The binder covers a patch on a BON domain-containing protein from a Planctomycetales bacterium, formed by helical segments, the loops next to them and the end of the chain. The binder is a nanobody, numbered sequentially along its chain rather than by an antibody scheme.

Target sequence: MSRMPAVTARPNVDRPHAPYHDSPTTNGTVERIAEQAEKNLRDSPYLVLRNVLCDFDGHVLTLRGRLPSFHMKQVAQTIVGNLEAVQRVDNRIEVHSCH

Starting nanobody: QVQLQESGGGLVQAGGSLRLSCAASGNTFNIDFMGWYRQAPGKERELVASISSEGYTVYADSVKGRFTISRDNAKNTVYLQMNSLKPEDTAVYYCAAEVPLSGGGDDPYGDYTEYWGQGTQVTVSS

Here is the predicted structure of the unmutated complex.
Amino acid sequence: MSRMPAVTARPNVDRPHAPYHDSPTTNGTVERIAEQAEKNLRDSPYLVLRNVLCDFDGHVLTLRGRLPSFHMKQVAQTIVGNLEAVQRVDNRIEVHSCH
Amino acid sequence: QVQLQESGGGLVQAGGSLRLSCAASGNTFNIDFMGWYRQAPGKERELVASISSEGYTVYADSVKGRFTISRDNAKNTVYLQMNSLKPEDTAVYYCAAEVPLSGGGDDPYGDYTEYWGQGTQVTVSS
């Protein structure tokens, strides 16, 4: 149910002037957005952000993992939210604080 | 324990400037992050800016280019210079500090204790 059909979404091949895509099937630059988001988090000086995993569906970037504070969760969202291709961030990081 | 005291809030006209200060006292030995959040009535508290003990900064997109966070580690004080203020910046601004519980910042799963100030009102009139 949650699987997208593999590559059955195509560019609008039936329209000679179709300037956009309805599906996330794209060239390699878009497919690397999740990798770039994870790289930006790893390159930050906040070691705990290296534990955050990113998944991108072409429109929404989803963040998962565990962080020790609400502050670090918001920092992660801010870092990845600056990526040009990201329309929305779905922040599913769990916050585990001792207090 | 750490206590945080904000100052510098007030009423200012749109386009004006304010500088917020937040001084930490108590057991300030291991404060790692300091920063500013804000909360307008009926809205959730949102991150405005933060700064690490090593000087790395993060800003919300809505304040980039207008606000600057800085930190004086010797005084355990963080500052927020707020320029080109807009009515949308009206909120209670809270200082926050985070102290690692396990003796350092090199543990990627390390726990933190969060401390909050009482808040300072910033009101930007049109």
């Amino acid at each position: 149910m949650s699987r997208m059909p593999a590559v059955t979404a195509r560019p609008n091949v039936d329209r000679p002037h179709a300037p956009y895509h309805d599906s996330p099937t794209t060239n390699g630059t878009v497919e690397r957005i999740a990798e770039q988001a994870e790289k930006n988090l790893r390159d930050s000086p906040y070691l705990v952000l290296r534990n955050v995993l990113c998944d991108f569906d072409g429109h929404v970037l989803t963040l998962r993992g565990r962080l020790p504070s609400f502050h670090m969760k918001q920092v992660a969202q801010t870092i990845v939210g600056n990526l040009e291709a990201v329309q929305r961030v779905d922040n599913r990081i769990e916050v585990h604080s001792c207090h | 324990q750490v206590q945080l005291q904000e100052s510098g809030g007030g009423l200012v006209q749109a386009g004006g400037s304010l500088r917020l200060s937040c001084a930490a006292s108590g057991n300030t030995f291991n404060i790692d992050f300091m920063g500013w959040y804000r909360q307008a009535p009926g809205k959730e508290r949102e991150l405005v800016a933060s700064i690490s003990s090593e000087g790395y900064t993060v800003y919300a997109d809505s304040v980039k280019g207008r606000f600057t966070i800085s930190r004086d580690n010797a005084k355990n004080t963080v500052y927020l210079q707020m320029n080109s203020l807009k009515p949308e910046d009206t909120a209670v601004y809270y200082c926050a500090a985070e102290v690692p519980l396990s003796g350092g910042g090199d543990d990627p799963y390390g726990d933190y204790t969060e401390y909050w100030g009482q808040g300072t009102q910033v009101t930007v009139s049109s």

All structures and outcomes here are computed, and none has been tested by experiment. Each candidate mutates the best nanobody so far, called the reference, and is compared with it. The first reference is the starting design, which the model cannot place reliably on the target.

The V58Q and E114H candidate shows reduced predicted binding. These positions lie in CDR2 and CDR3, respectively. Neither design docks convincingly, so contacts cannot explain the difference, and the starting design remains the reference.

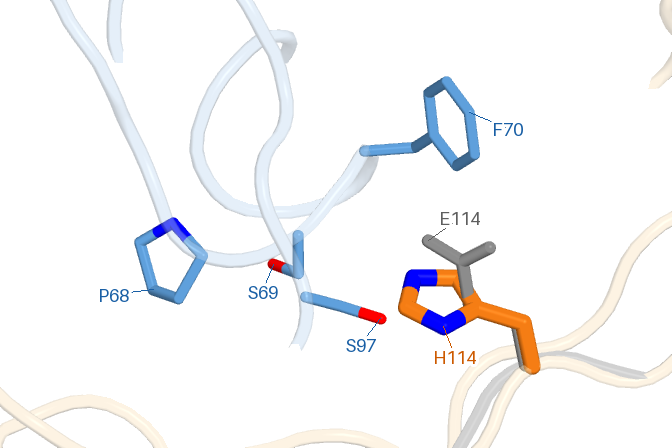
E114H near target P68, S69, F70 and S97, with the old binder laid onto the new pose; close-ups show the old side chain gray, the new one orange and target residues blue. The close-ups each come from a single predicted structure, whose polar contacts are dashed; the discussion ignores those that don't recur across predictions.

Relative to the reference, Y56W with E114D makes the predicted interaction far stronger. A defined pose appears, with W56 in CDR2 lying across target S44, P45, Y46, V75 and I79, and D114 hydrogen-bonding to the backbone of target H71. The broad indole plausibly suits this largely nonpolar patch, while the short carboxylate can accept a bond near the start of a helix. The credit cannot be divided, and both mutations enter the reference.

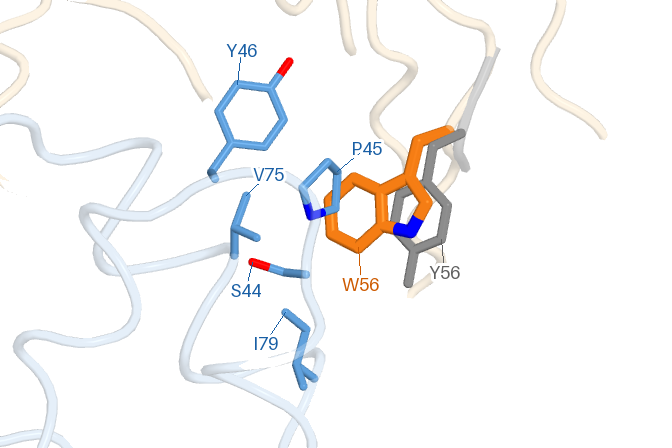
Y56W with target S44, P45, Y46, V75 and I79, the old binder laid onto the new pose.

Once S52V and W56I are made, the binder is expected to grip far more loosely. In the reference, S52 in CDR2 rests against target Y46 and W56 covers the patch around it; the candidate has no dependable pose. Isoleucine may be too small to replace the indole, though the valine could also be responsible.

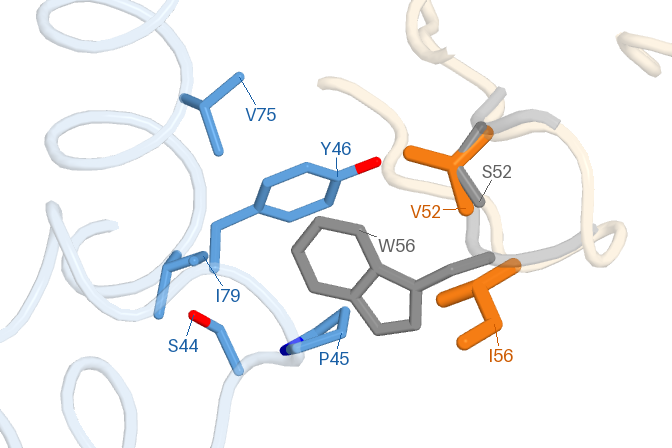
W56I and S52V laid onto the earlier pose, with target S44, P45, Y46, V75 and I79.

Adding G110E in CDR3 should make binding weaker. Glycine and glutamate both only graze target V48 and P68, so the contacts leave the loss unexplained.

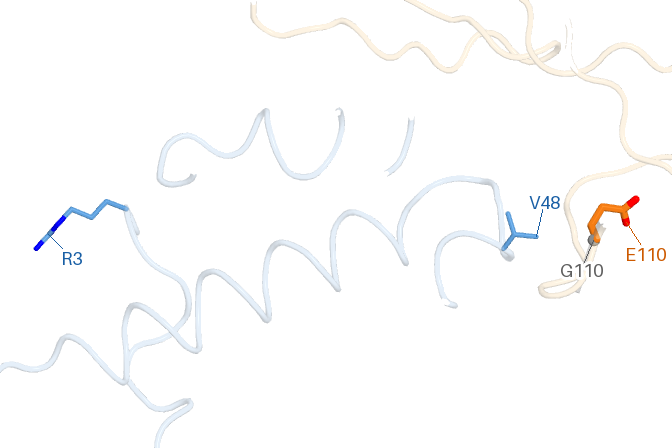
G110E with target R3 and V48.

The Y109P candidate shows greatly reduced predicted binding. Y109 in CDR3 merely brushes target V48, and proline makes no lasting contact. Farther away, binder D32 and S52 both lose hold of target Y46, which suggests that proline reshapes the loop and unsettles the wider interface.

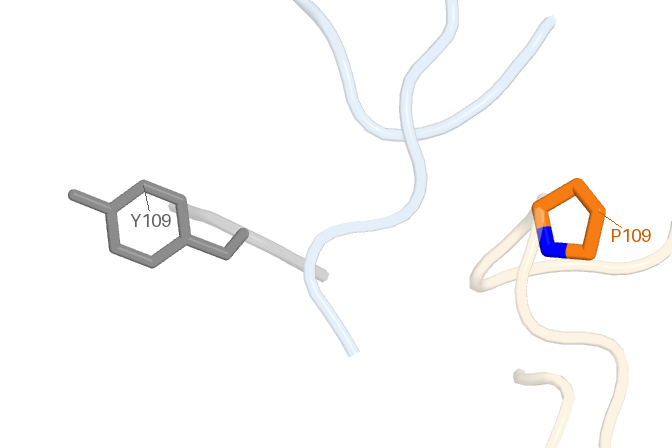
Y109P, the old binder laid onto the new pose, with no target residue close enough to draw.

S52L with P108L makes the modelled interaction weaker. L52 reaches target P45 as well as Y46. In CDR3, P108 sits against target L47 and bonds through its backbone to target N51, whereas L108 only skims target R3. The pose shifts: binder D114 and W116 gain contact with target H71, but binder S50 loses its hydrogen bond to that residue. Either mutation could be the cause.

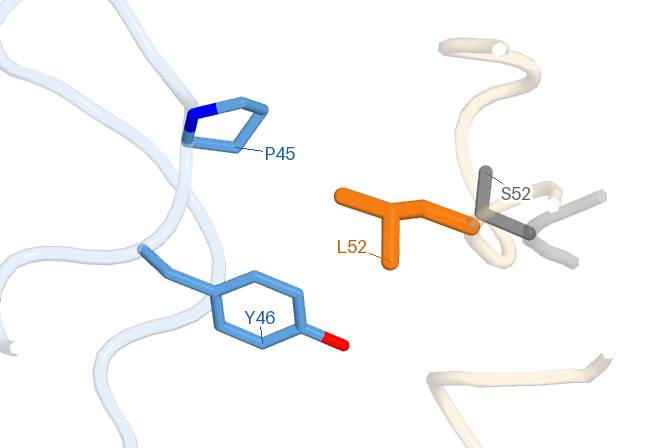
S52L with target P45 and Y46.

With D32K and V58I, the predicted grip is much looser. D32 in CDR1 lies against target Y46 and hydrogen-bonds to it, while lysine finds no stable partner. I58 extends the valine's contact with target T78 to V75 and I79, but binder D114 loses its bond to the target H71 backbone. The charge reversal is the likelier cause, although it is not tested alone.

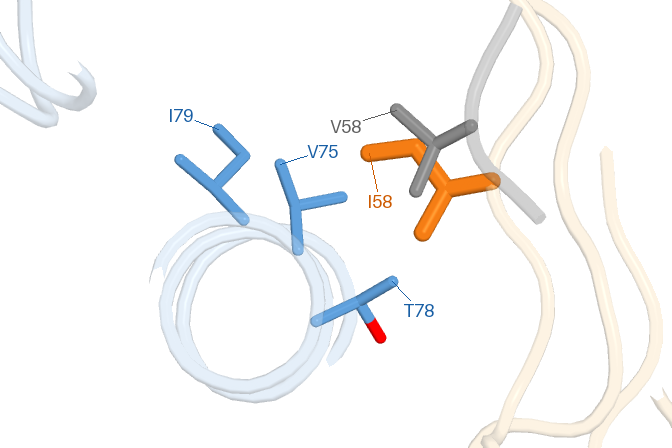
V58I with target V75, T78 and I79.

Adding F33M in CDR1 should make binding tighter. Methionine keeps the phenylalanine's contacts with target Y46, H71 and M72 and also reaches V75. A flexible nonpolar chain probably fits among these residues better than a rigid ring. M33 joins the reference.

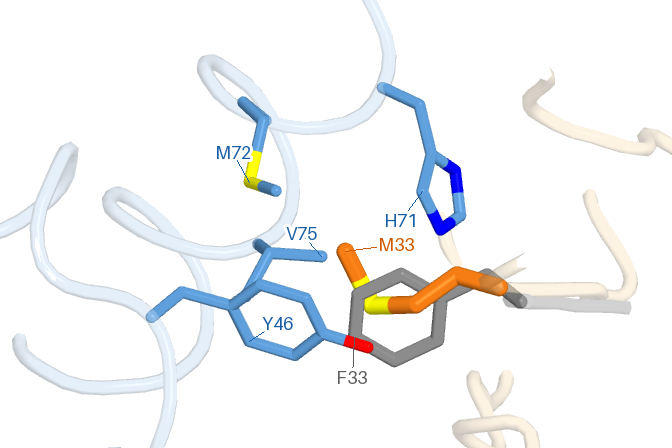
F33M with target Y46, H71, M72 and V75.

The M33Y and E98I candidate shows sharply reduced predicted binding. It no longer settles into a credible pose. Tyrosine puts a ring back into the space M33 fills, and isoleucine cannot make the hydrogen bond from E98 in CDR3 to target S69. Either change could account for the drop.

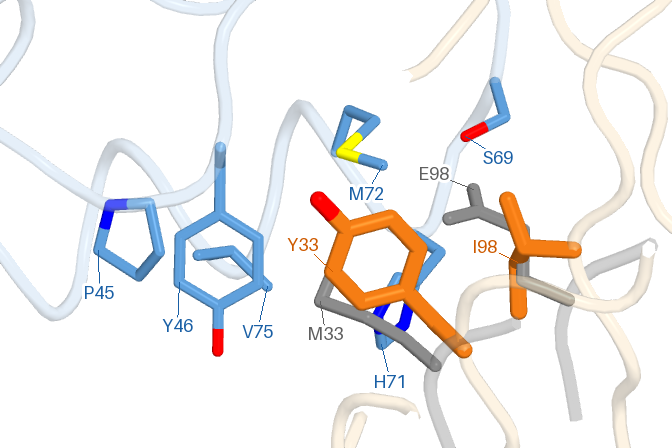
M33Y and E98I with target P45, Y46, S69, H71, M72 and V75.

Relative to the reference, L101I in CDR3 makes the predicted interaction stronger. Leucine leans on target C98 and H99, while isoleucine hardly reaches H99. The gains lie elsewhere: binder G105 forms a backbone-to-backbone hydrogen bond with target L47, binder Y112 meets target M72, and binder D114 settles against target H71. The beta-branched residue may favor a better-fitting loop shape. I101 is carried forward.

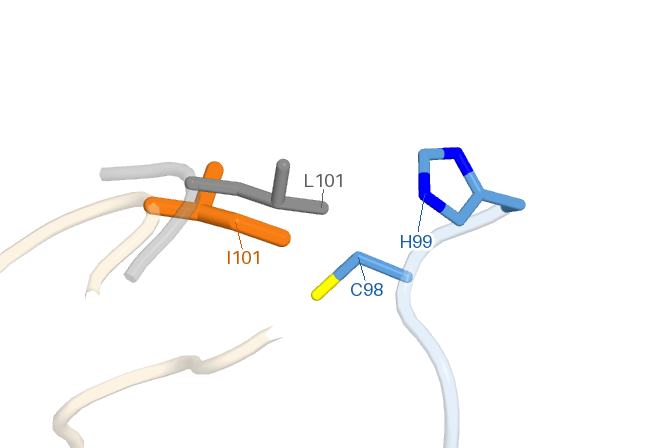
L101I with target C98 and H99.

Once G105N is made in CDR3, the binder is expected to grip about as tightly as the reference. Asparagine keeps the backbone bond to target L47 and adds contact with target Y46, and binder Y112 reaches target V48. These additions bring no clear benefit, so G105 stays.

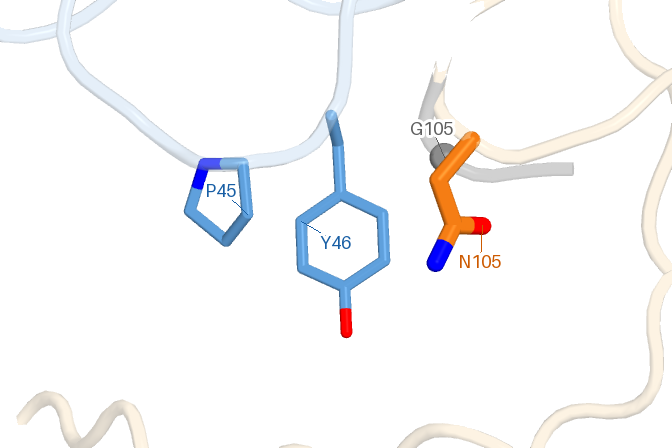
G105N with target P45 and Y46.

Adding I101P should make binding weaker. The faint contact with target H99 disappears, along with the bond from binder G105 and the contact from binder P108, both to target L47. Binder E98 also leaves target M72. Position 101 again seems to act through the shape of CDR3.

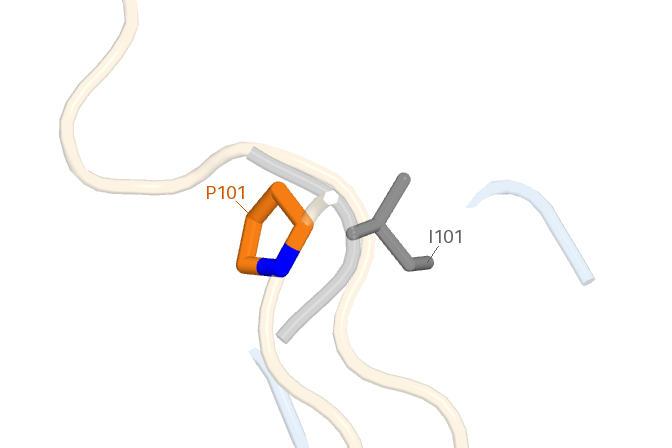
I101P, the old binder laid onto the new pose, with no target residue near enough to show.

The D114H candidate shows much poorer predicted binding. D114 hydrogen-bonds to the backbone of target F70 and H71, whereas histidine simply rests against F70. Binder D32 also loses target Y46, and binder M33 loses target V75. The first turn of a helix exposes backbone NH groups, which a compact carboxylate probably satisfies far better than a ring.

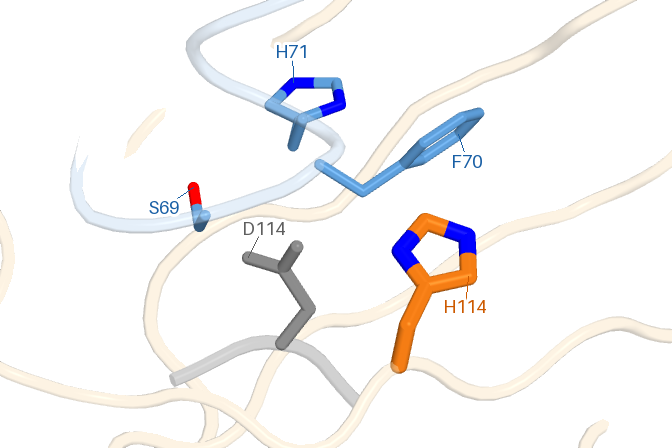
D114H with target S69, F70 and H71.

Y112H in CDR3 makes the modelled interaction far weaker. Tyrosine spans target P68 and M72; histidine keeps P68 and gains backbone hydrogen bonds with target P68 and S97, but gives up M72. Despite some new contacts nearby, binder E98 comes away from target H71 and M72, and binder G105 loses its bond to target L47. The larger ring may be needed to seat the loop.

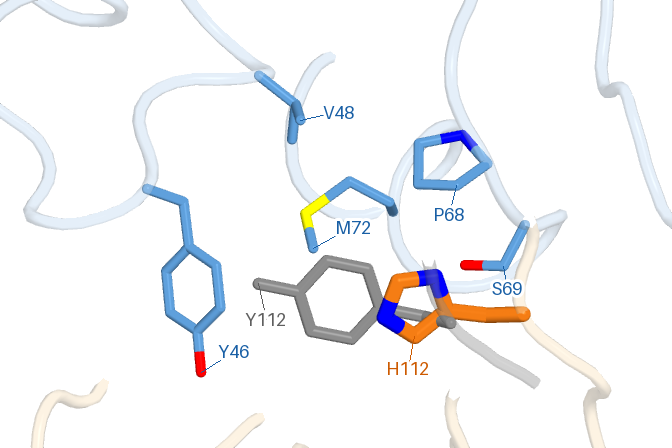
Y112H with target Y46, V48, P68, S69 and M72.

With G105S, the predicted grip is about as tight as that of the reference. Like asparagine, serine touches target Y46 and preserves the backbone bond to target L47. The main chain appears to be what matters here, and the glycine is retained.

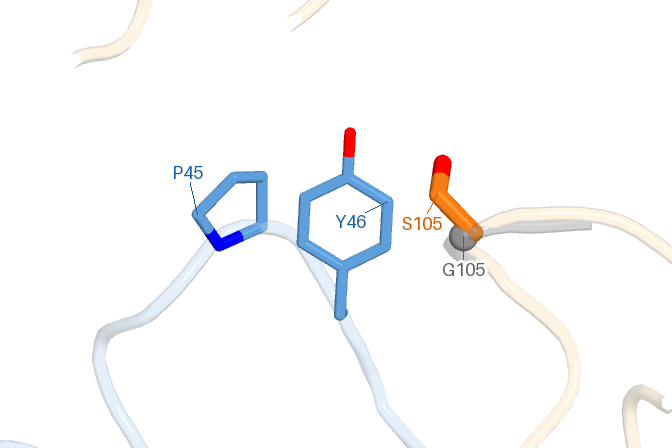
G105S with target P45 and Y46.

Adding W56N should make binding far weaker. Asparagine keeps target P45 but lets go of S44, Y46, V75 and I79. Binder D32 and M33 lose target Y46 and V75, respectively, and new CDR3 contacts with target L47 and S69 do not compensate. This single mutation supports the idea that the patch needs a large nonpolar surface.

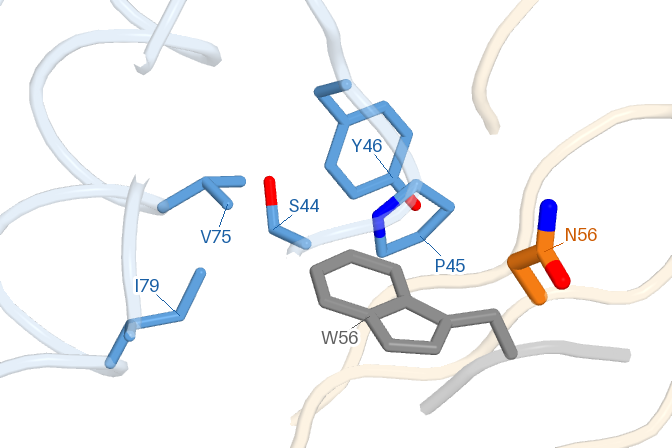
W56N with target S44, P45, Y46, V75 and I79.

The D114Y candidate shows greatly reduced predicted binding. The aspartate's bonds to the backbone of target F70 and H71 give way to an uncertain pose. As with histidine, a bulky ring seems a poor substitute for the carboxylate.

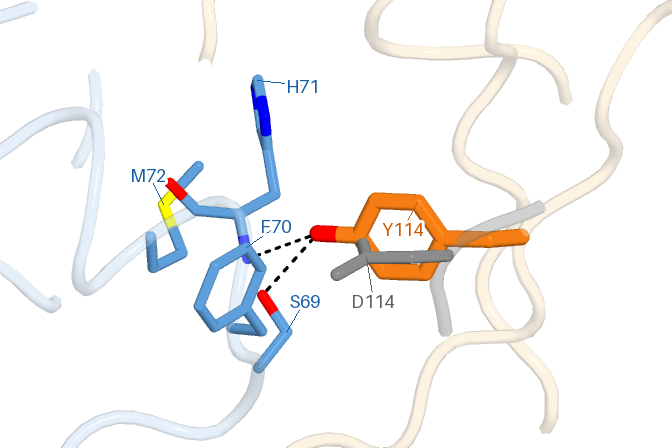
D114Y with target S69, F70, H71 and M72.

The best design overall carries F33M, Y56W, L101I and E114D. Its predicted binding is far better than that of the start, and its interface is modelled with confidence.

Final nanobody: QVQLQESGGGLVQAGGSLRLSCAASGNTFNIDMMGWYRQAPGKERELVASISSEGWTVYADSVKGRFTISRDNAKNTVYLQMNSLKPEDTAVYYCAAEVPISGGGDDPYGDYTDYWGQGTQVTVSS

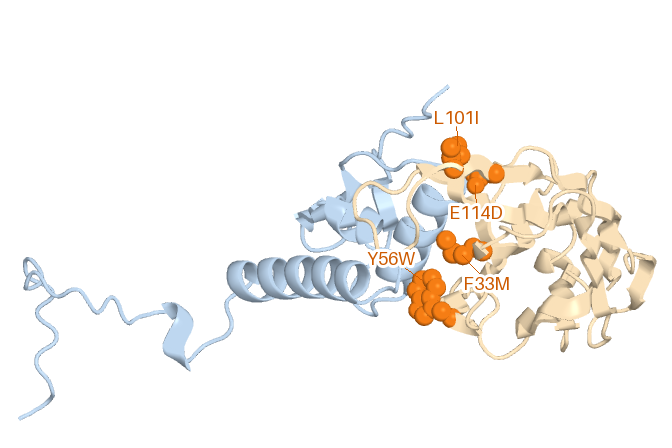
The final complex, with the target pale blue, the binder pale orange and side chains that differ from the start as orange spheres.

Against this target, the predictions favor nonpolar cover around target Y46 and V75, from a large aromatic at binder position 56 and a flexible methionine at 33. They favor aspartate at binder 114 for the backbone of target F70 and H71, and tyrosine at 112 across target P68 and M72. In CDR3, isoleucine does best of the residues tried at 101, while 105 accepts glycine, serine or asparagine and keeps its backbone bond to target L47.

Binder D32, S52, E98 and P108 also look worth keeping, though each is changed only in a pair. Binder Y37, L47, S50, V58, Y59, D61 and W116 complete the modelled interface along the target helix from F70 to N82. The predictions argue against a small polar residue at binder 56, rings at 114, histidine at 112, glutamate at 110 and proline at 101 or 109, since even CDR3 positions with little direct contact can affect the fit.